The target is a YCII-related domain-containing protein from Bacteroidota, and the sequence used here may cover only one domain of it.

Target sequence: MNYYILDYITSDNYLEERVKYRKEHLNHATEYFNEGYLILGGAIDSANEAVLVFKADSDKIVKAFAENDPYVKNGLIKSWLVKKWNVVIGD

The site is a mostly helical surface, addressed by an antibody Fv with a heavy chain (HC) and a light chain (LC).

Starting design: VH: EVQLVQSGAEVKKPGSSVKVSCKASGGTTKTYADSWVRQAPGQGLEWMGVILSPLRRLNYAQKFQGRVTITADESTSTAYMELSSLRSEDTAVYYCARQIISDDVDQSYYWGQGTLVTVSS VL: NFMLTQPHSVSESPGKTVTISCTRSSGKITYFEVQWYQQRPGSAPTTVIYENDKRPSGVPDRFSGSIDSSSNSASLTISGLKTEDEADYYCQSQDFDLFYYVFGGGTKLTVL

Computed backbone of the complex, before any changes:
């Protein structure tokens, strides 16, 4: 069981466009939260970046989250990257 | 259709706490937000805070930070708001309001009937 | 944090059209969603507009909502005004968190 960070860099139109896809995005996140994969998620600063924290056996489920995320599929996320997080404090 | 039914009116002394309940008729597998909003006599609506379920995200209005506690029991479809260190200016009608986060729901915004809380010595 | 500013009161005759404004003090209003609530005396609020311009089932189509990016404001428009429309009307929107909410001060609509 590993921890992963999914890092989103938002597109220039993110703030104007997110209201169109917010409901689908939140329900997408809720599915992964209910399955115990998604632990934390939120925007950084003025929402030019977002961070999601996952607990999973591999990064495959994290990449599947991003690839099927309505925000990614509709161009609200300029780029995304999955990073393995070697947690030292808090678990 | 969702109906929100709140607990009955309460009379409280200054310095005490009150806990108001809000029971929803029926559950959902969708994300939903339960807000608490109050209205002092002759005044407008004042947002107090929200709990986002099932994700359990909480936000409180700055004015109530440290005095308000919002919780939810999904097994009973009931939300709770507790306000501590009551003052006379906390006399108000307290409403719960639910937003269902779904494109598939005809009416996504529901209000409870309100709960009068009177704070007097 | 931000404020939503509404006129204190508006009045108009039956059959006419009234517009109630809601001006956002900071952040572009197009980044958020505006809801409108109707509250008749002695009653809980009910939703008449959600997500800027959508009507819940049972709300007459003479109620409409709009956004004006140039004035950073939302508007509730009630055409074909009826005496039962006499109520307080509140706008509501969210902060950048999208789960931190603010209500406007409310507007008392009088139907003369």
């Amino acid at each position: 069981m590993n921890y992963y960070i999914l890092d989103y860099i938002t597109s220039d139109n993110y703030l104007e466009e997110r209201v169109k896809y917010r409901k689908e995005h939140l329900n997408h996140a809720t599915e992964y939260f209910n399955e115990g994969y998604l632990i934390l998620g939120g925007a950084i600063d003025s929402a030019n970046e977002a961070v999601l924290v996952f607990k999973a056996d591999s990064d495959k489920i994290v990449k599947a989250f991003a690839e099927n995320d309505p925000y990614v599929k509709n161009g609200l996320i300029k780029s995304w990257l999955v990073k393995k997080w070697n947690v030292v404090i808090g678990d | 259709e969702v109906q929100l039914v709140q607990s009955g009116a309460e009379v409280k002394k200054p310095g005490s706490s009150v806990k108001v309940s809000c029971k929803a008729s029926g559950g959902t597998t969708k994300t939903y937000a339960d807000s608490w909003v109050r209205q002092a006599p002759g005044q407008g609506l004042e947002w107090m805070g929200v709990i986002l379920s099932p994700l359990r995200r909480l936000n409180y209005a700055q004015k109530f930070q440290g005095r308000v506690t919002i919780t939810a029991d999904e097994s009973t479809s009931t939300a709770y708001m507790e306000l501590s260190s009551l003052r006379s200016e906390d006399t108000a009608v307290y409403y719960c309001a639910r937003q269902i986060i779904s494109d598939d729901v005809d009416q996504s915004y529901y209000w409870g009937q309100g709960t009068l809380v009177t704070v007097s010595s | 944090n931000f404020m939503l500013t509404q006129p204190h009161s508006v009045s108009e005759s039956p059959g006419k059209t009234v517009t109630i404004s809601c001006t956002r003090s900071s952040g572009k209003i197009t980044y958020f969603e505006v809801q409108w609530y109707q509250q008749r005396p002695g009653s809980a609020p009910t939703t008449v507009i959600y997500e800027n311009d959508k009507r819940p089932s049972g709300v007459p189509d003479r109620f409409s909502g709009s956004i004006d990016s140039s004035s950073n404001s939302a508007s509730l428009t009630i055409s074909g005004l009826k005496t039962e429309d006499e109520a307080d009307y509140y706008c509501q929107s969210q902060d950048f968190d999208l789960f931190y909410y603010v209500f406007g001060g409310g507007t008392k609509l009088t139907v003369l």

The LC faces a stretch of mixed hydrophobic and charged target residues, including Leu15, Glu16, Arg18, Val19 and Arg22. Both chains reach Lys23 and Leu26, and the HC continues over Asn27, Thr30 and Phe33. Numbering is sequential along each chain, and residues without an HC or LC label belong to the target. All structures and binding effects described here are computed, and none has been measured. Each candidate is built from and compared with the working design, the best one so far.

The first candidate carries LC E33V, replacing a CDR-L1 glutamate that rests against Val19. Predicted binding is about the same. Valine keeps that contact, and the LC Leu98 backbone gains a hydrogen bond to Arg22. The position seems to supply packing that needs no charge.

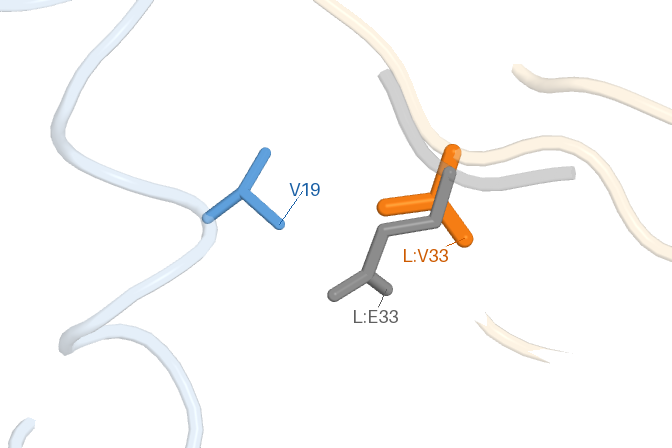
LC E33V beside Val19, with the old side chain gray, the new one orange and the target blue. Only one of the repeated predictions is pictured each time, with dashes for its possible hydrogen bonds; the text goes by what most predictions agree on, which may be fewer bonds.

HC L55D puts aspartate in place of a CDR-H2 leucine lying against Thr30 and Phe33. Predicted affinity falls sharply. The complex cannot be modelled reliably, so the new contacts are unknown, but burying a carboxylate against an aromatic ring would probably be costly.

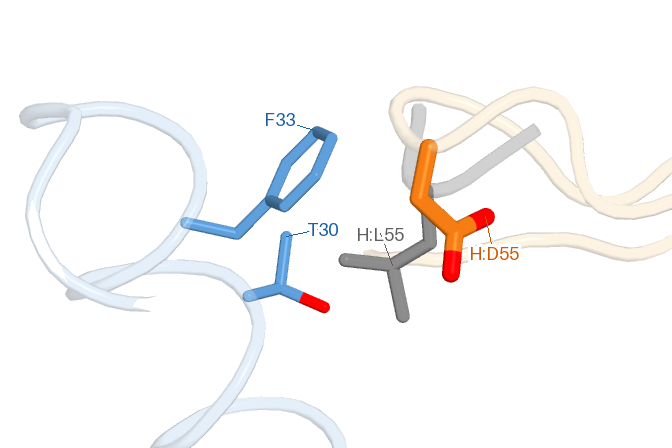
HC L55D with Thr30 and Phe33.

LC F32E changes a CDR-L1 phenylalanine that only grazes Arg18 and Val19. This candidate is predicted to bind much more tightly and becomes the working design. The glutamate forms a salt bridge with Arg22, and CDR-L3 rearranges its contacts: LC Asp97 pairs with Arg18, and LC Phe96 leaves Leu15 for Arg22 and Leu26, while LC Leu98 loses Arg18 and LC Phe99 loses Leu26. An acid likely suits these neighboring arginines better than an underused ring does.

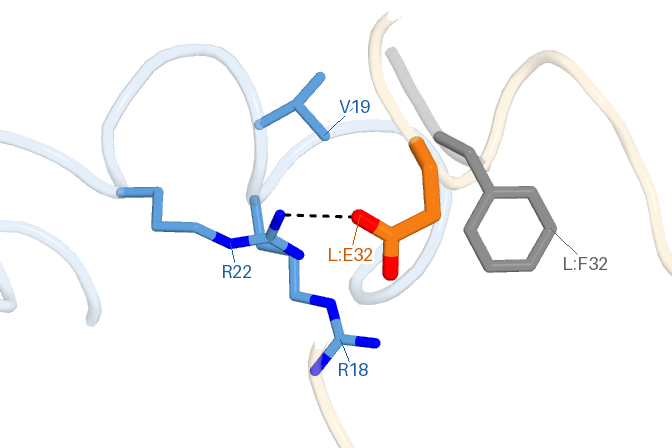
LC F32E with Arg18, Val19 and Arg22.

HC S102D alters a CDR-H3 serine at the fringe of Lys23. The predicted effect is neutral. Aspartate only brushes Lys23 and Asn27, and HC Asp103 loses its salt bridge to Lys23. Placing an acid near a lysine does not ensure that they pair.

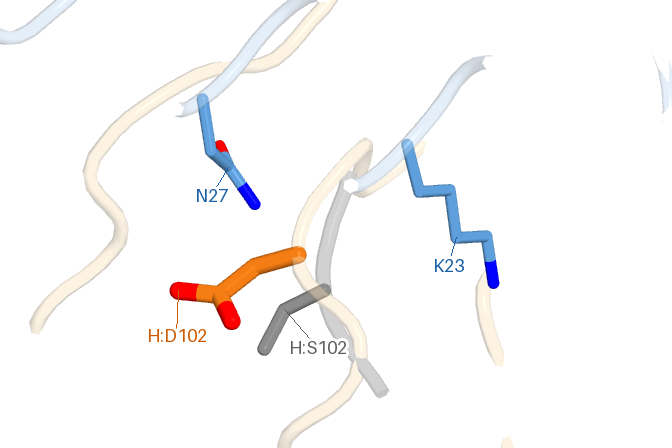
HC S102D with Lys23 and Asn27.

The next candidate combines HC T31Q and LC E51W. The CDR-H1 threonine hydrogen-bonds to Asn27 and Thr30, and the CDR-L2 glutamate pairs with Lys23. Predicted binding is much weaker. Glutamine bonds only to Asn27, tryptophan lies against Lys23, and both the HC Asp103 salt bridge and the HC Ile101 backbone bond to Asn27 disappear. Stripping Lys23 of both acidic partners may be the cost, though the two mutations cannot be judged separately.

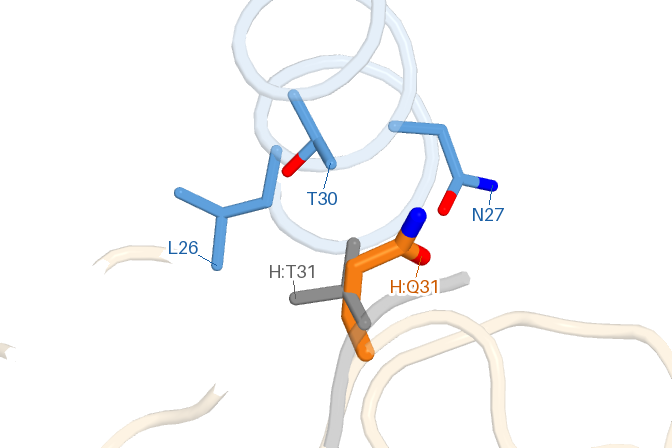
HC T31Q with Leu26, Asn27 and Thr30.

HC T31V and HC P54A replace that same hydrogen-bonding threonine and a CDR-H2 proline touching Thr30. Predicted affinity holds steady. Valine packs against Thr30, while alanine hardly reaches the target. HC Ile101 loses its Lys23 contact and Asn27 bond, and HC Asp103 its salt bridge. The contacts do not explain why these losses are tolerated.

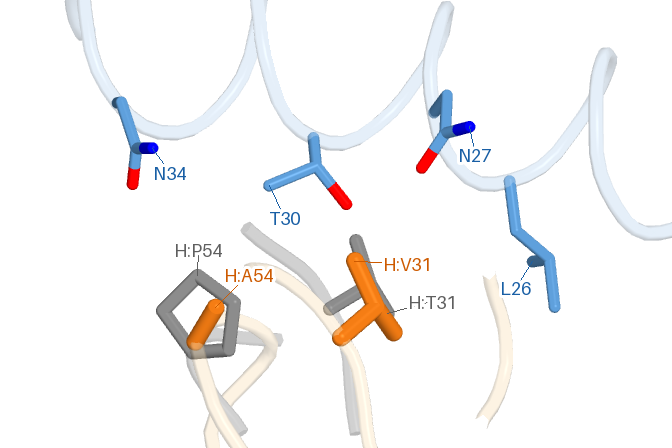
HC T31V and HC P54A with Leu26, Asn27, Thr30 and Asn34.

LC Y31F removes the hydroxyl from a CDR-L1 tyrosine that covers Leu15 and Glu16. Predicted binding is essentially unchanged. Phenylalanine covers both residues too, suggesting that the ring does the work. Elsewhere, HC Asp103 gives up Lys23 and sits near the like-charged Glu24.

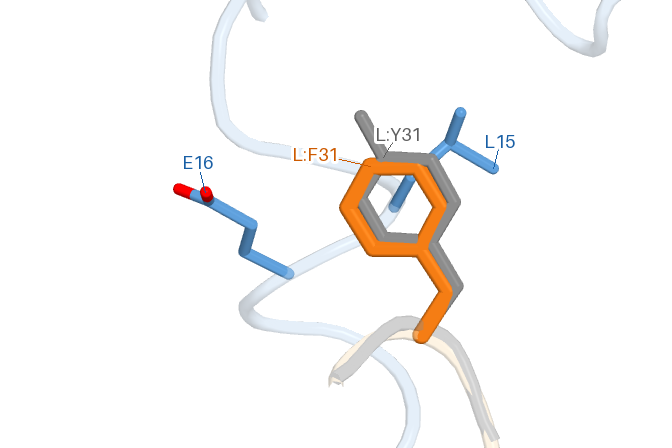
LC Y31F with Leu15 and Glu16.

HC S102G comes with LC T30L, changing the serine that skims Lys23 and a CDR-L1 threonine hydrogen-bonded to Glu16. Together they have no clear predicted effect. Glycine stays peripheral, and leucine trades the hydrogen bond for packing against Glu16. Lys23 loses HC Asp103 but gains a hydrogen bond from HC Ser108, so the exchanges may balance.

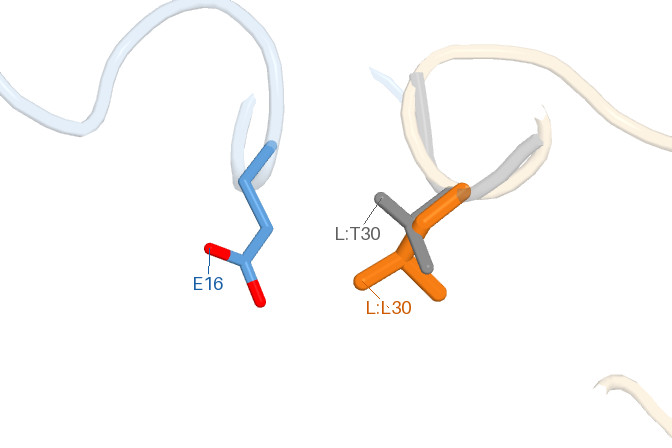
LC T30L with Glu16.

LC Y31D swaps the tyrosine over Leu15 and Glu16 for aspartate. The predicted effect is strongly negative. Aspartate abandons both residues and scarcely reaches Val19, and new HC contacts with Leu26, Asn27 and Phe33 do not compensate. Since phenylalanine is tolerated, the likely cause is loss of the ring, perhaps worsened by an acid near Glu16.

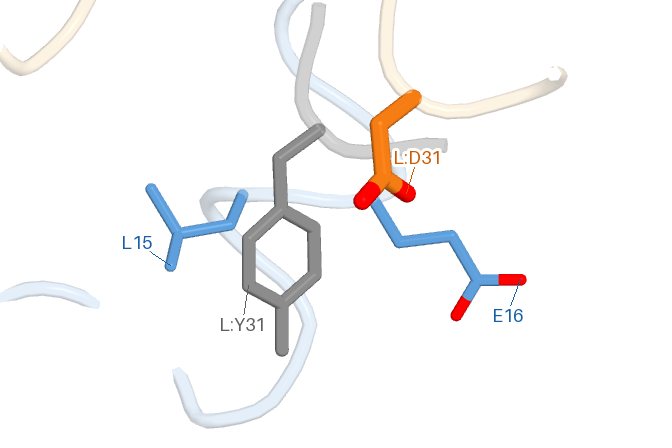
LC Y31D with Leu15 and Glu16.

HC L55V and LC E33Q shorten the leucine on Thr30 and Phe33 and neutralize the glutamate on Val19. Predicted affinity stays level. Valine retains Phe33, though not Thr30, and glutamine retains Val19. Set against the aspartate result, this suggests that hydrophobic contact with Phe33 is what HC position 55 needs.

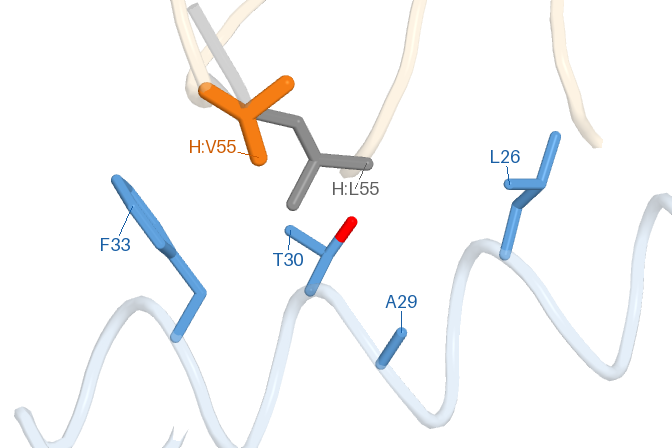
HC L55V with Leu26, Ala29, Thr30 and Phe33.

HC R56L replaces a CDR-H2 arginine leaning on Phe33, and LC E32R reverses the charge paired with Arg22. The candidate is predicted to bind far more weakly. No dependable model of its interface emerges. Repulsion between LC Arg32 and the target's arginines is plausible, but the HC mutation may also contribute.

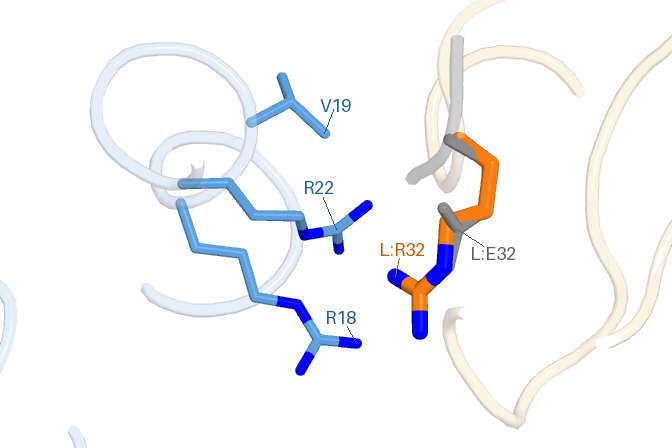
LC E32R, laid onto the earlier design's pose, with Arg18, Val19 and Arg22.

HC I101F enlarges a CDR-H3 isoleucine that contacts Lys23 and Leu26 and bonds to Asn27 through its backbone. Predicted affinity rises, and this becomes the working design. Phenylalanine keeps those contacts, while HC Lys30 now meets Asn27 and HC Thr31 packs against Leu26 and bonds to its backbone. The ring may fill the space better and help seat CDR-H1.

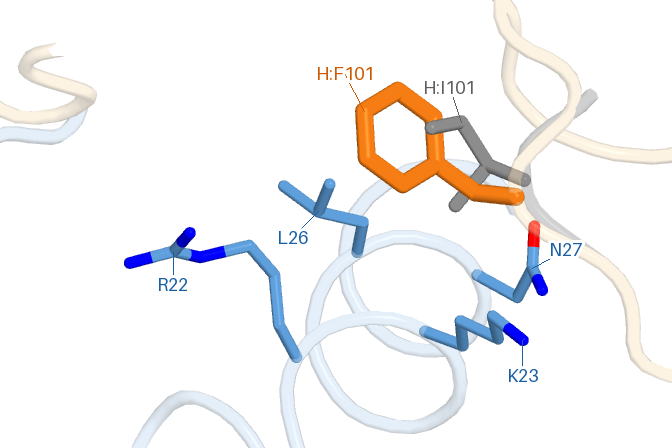
HC I101F with Arg22, Lys23, Leu26 and Asn27.

HC P54A, now alone, removes the proline against Thr30. Predicted binding is much as before. Alanine makes only glancing contact with Thr30, Phe33 and Asn34, and HC Thr31 loses its hold on Leu26. Neither the proline nor those Leu26 contacts appear essential.

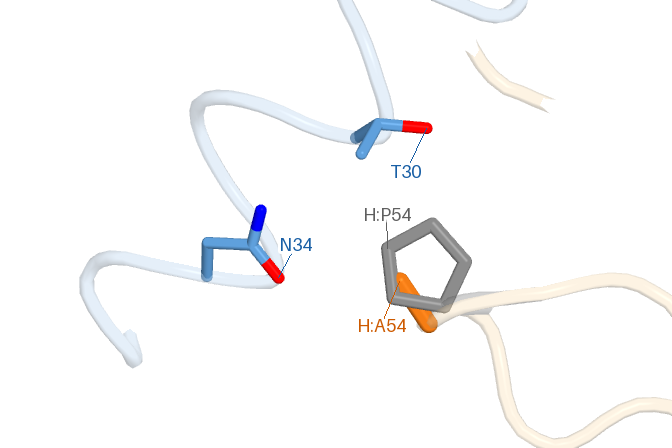
HC P54A with Thr30 and Asn34.

LC E33N substitutes a shorter, neutral side chain for the glutamate beside Val19. The predicted effect is negligible. Asparagine still touches Val19, as valine and glutamine do, which points to a permissive position.

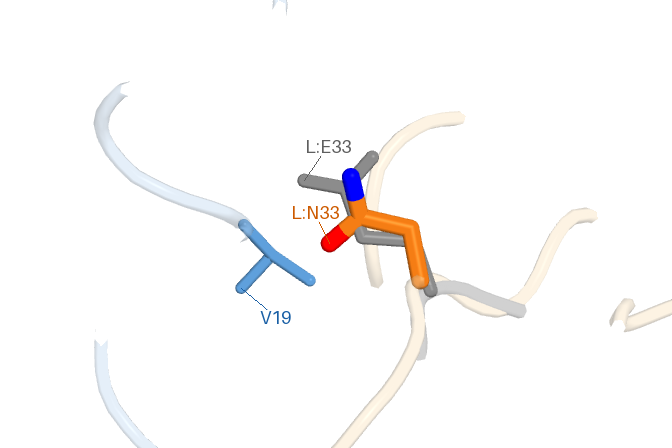
LC E33N with Val19.

HC L55F and LC T30N change the leucine on Thr30 and Phe33 and the threonine bonded to Glu16. Predicted binding is stronger, and both mutations enter the working design. Phenylalanine spans Ala29, Thr30 and Phe33, while asparagine nearly loses touch with Glu16. HC Pro54 gains contact with Phe33 as HC Arg56 loses it. Broader hydrophobic coverage is a plausible reason, although neither mutation is tested alone.

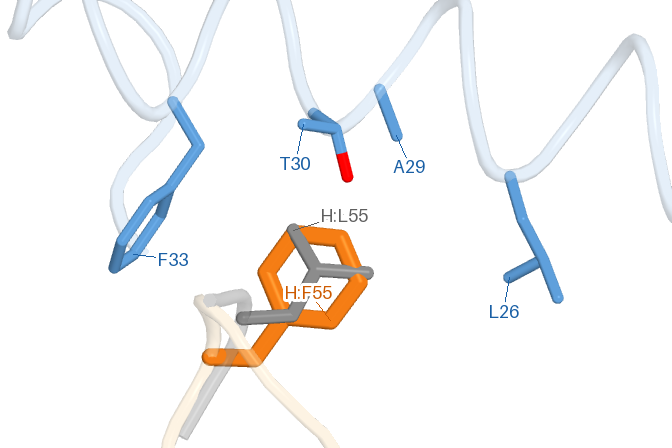
HC L55F with Leu26, Ala29, Thr30 and Phe33.

HC S102N revisits the serine on the edge of Lys23. Predicted affinity hardly moves. Like aspartate and glycine, asparagine only skirts Lys23 and Asn27, so this side chain probably contributes little.

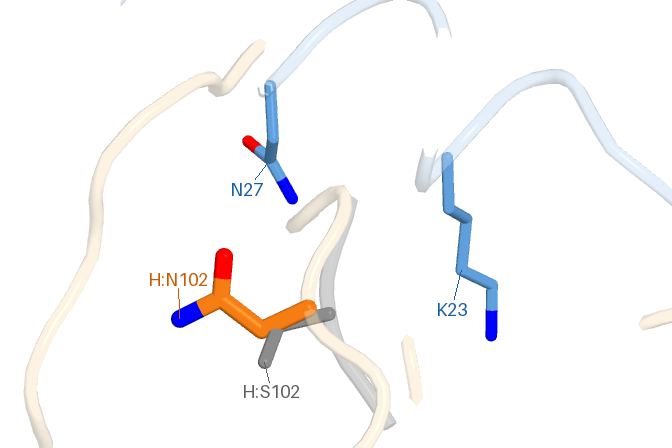
HC S102N with Lys23 and Asn27.

LC D97I replaces the CDR-L3 aspartate paired with Arg18. The candidate is predicted to bind about as tightly as the working design. Isoleucine settles against Leu15 and Ala47, and LC Glu32 picks up the salt bridge to Arg18. These gains may offset the lost pairing and the reduced contacts of HC Thr31 and LC Phe96.

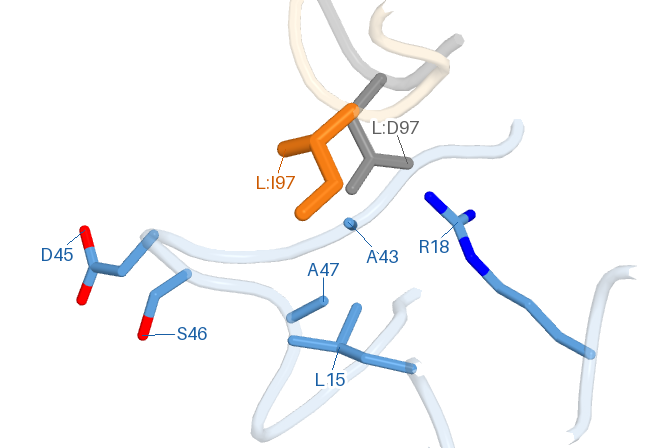
LC D97I with Leu15, Arg18, Ala43 and Ala47.

HC K30H exchanges a CDR-H1 lysine resting on Asn27 for histidine. Predicted binding remains similar. Histidine makes the same contact, which apparently does not depend on lysine's charge.

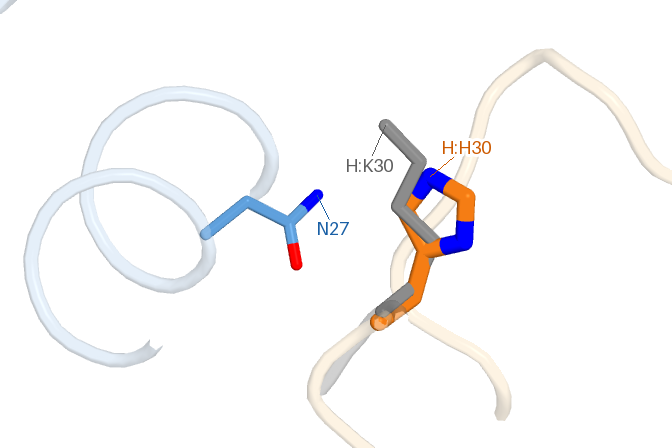
HC K30H with Asn27.

The best design overall carries LC F32E, HC I101F, HC L55F and LC T30N. It is predicted to bind much more tightly than the starting design, and its interface is modelled with confidence.

Final design: VH: EVQLVQSGAEVKKPGSSVKVSCKASGGTTKTYADSWVRQAPGQGLEWMGVILSPFRRLNYAQKFQGRVTITADESTSTAYMELSSLRSEDTAVYYCARQIFSDDVDQSYYWGQGTLVTVSS VL: NFMLTQPHSVSESPGKTVTISCTRSSGKINYEEVQWYQQRPGSAPTTVIYENDKRPSGVPDRFSGSIDSSSNSASLTISGLKTEDEADYYCQSQDFDLFYYVFGGGTKLTVL

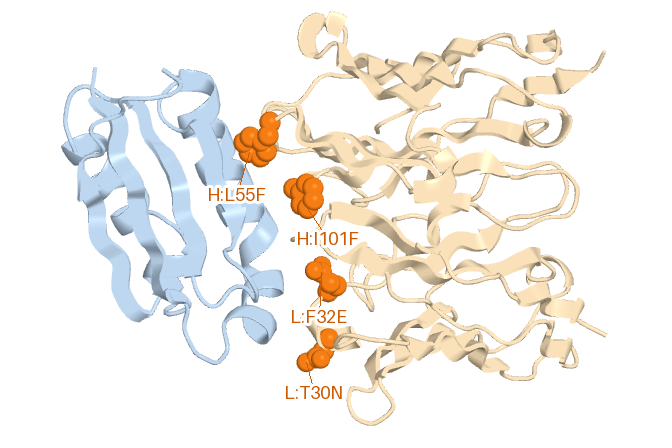
The whole final complex, with the target pale blue, the binder pale orange and side chains that differ from the start as orange spheres.

The predictions favor acids facing the target's basic residues, with hydrophobic side chains along the helical surface around them. The clearest preference is for glutamate at LC position 32, opposite Arg22. They also favor an aromatic ring at LC position 31 over Leu15 and Glu16, phenylalanine at HC position 101 against Lys23 and Leu26, and a hydrophobic residue at HC position 55 on Phe33, where the best design has phenylalanine. Keeping LC Glu51 on Lys23 is prudent, although its role is never isolated, whereas the HC Asp103 salt bridge appears dispensable. HC positions 30, 54 and 102 and LC positions 30, 33 and 97 tolerate the substitutions tried.

The predictions argue against aspartate at HC position 55 or LC position 31. On the less certain evidence of paired mutations, they also discourage arginine at LC position 32 combined with HC R56L, and tryptophan at LC position 51 combined with HC T31Q.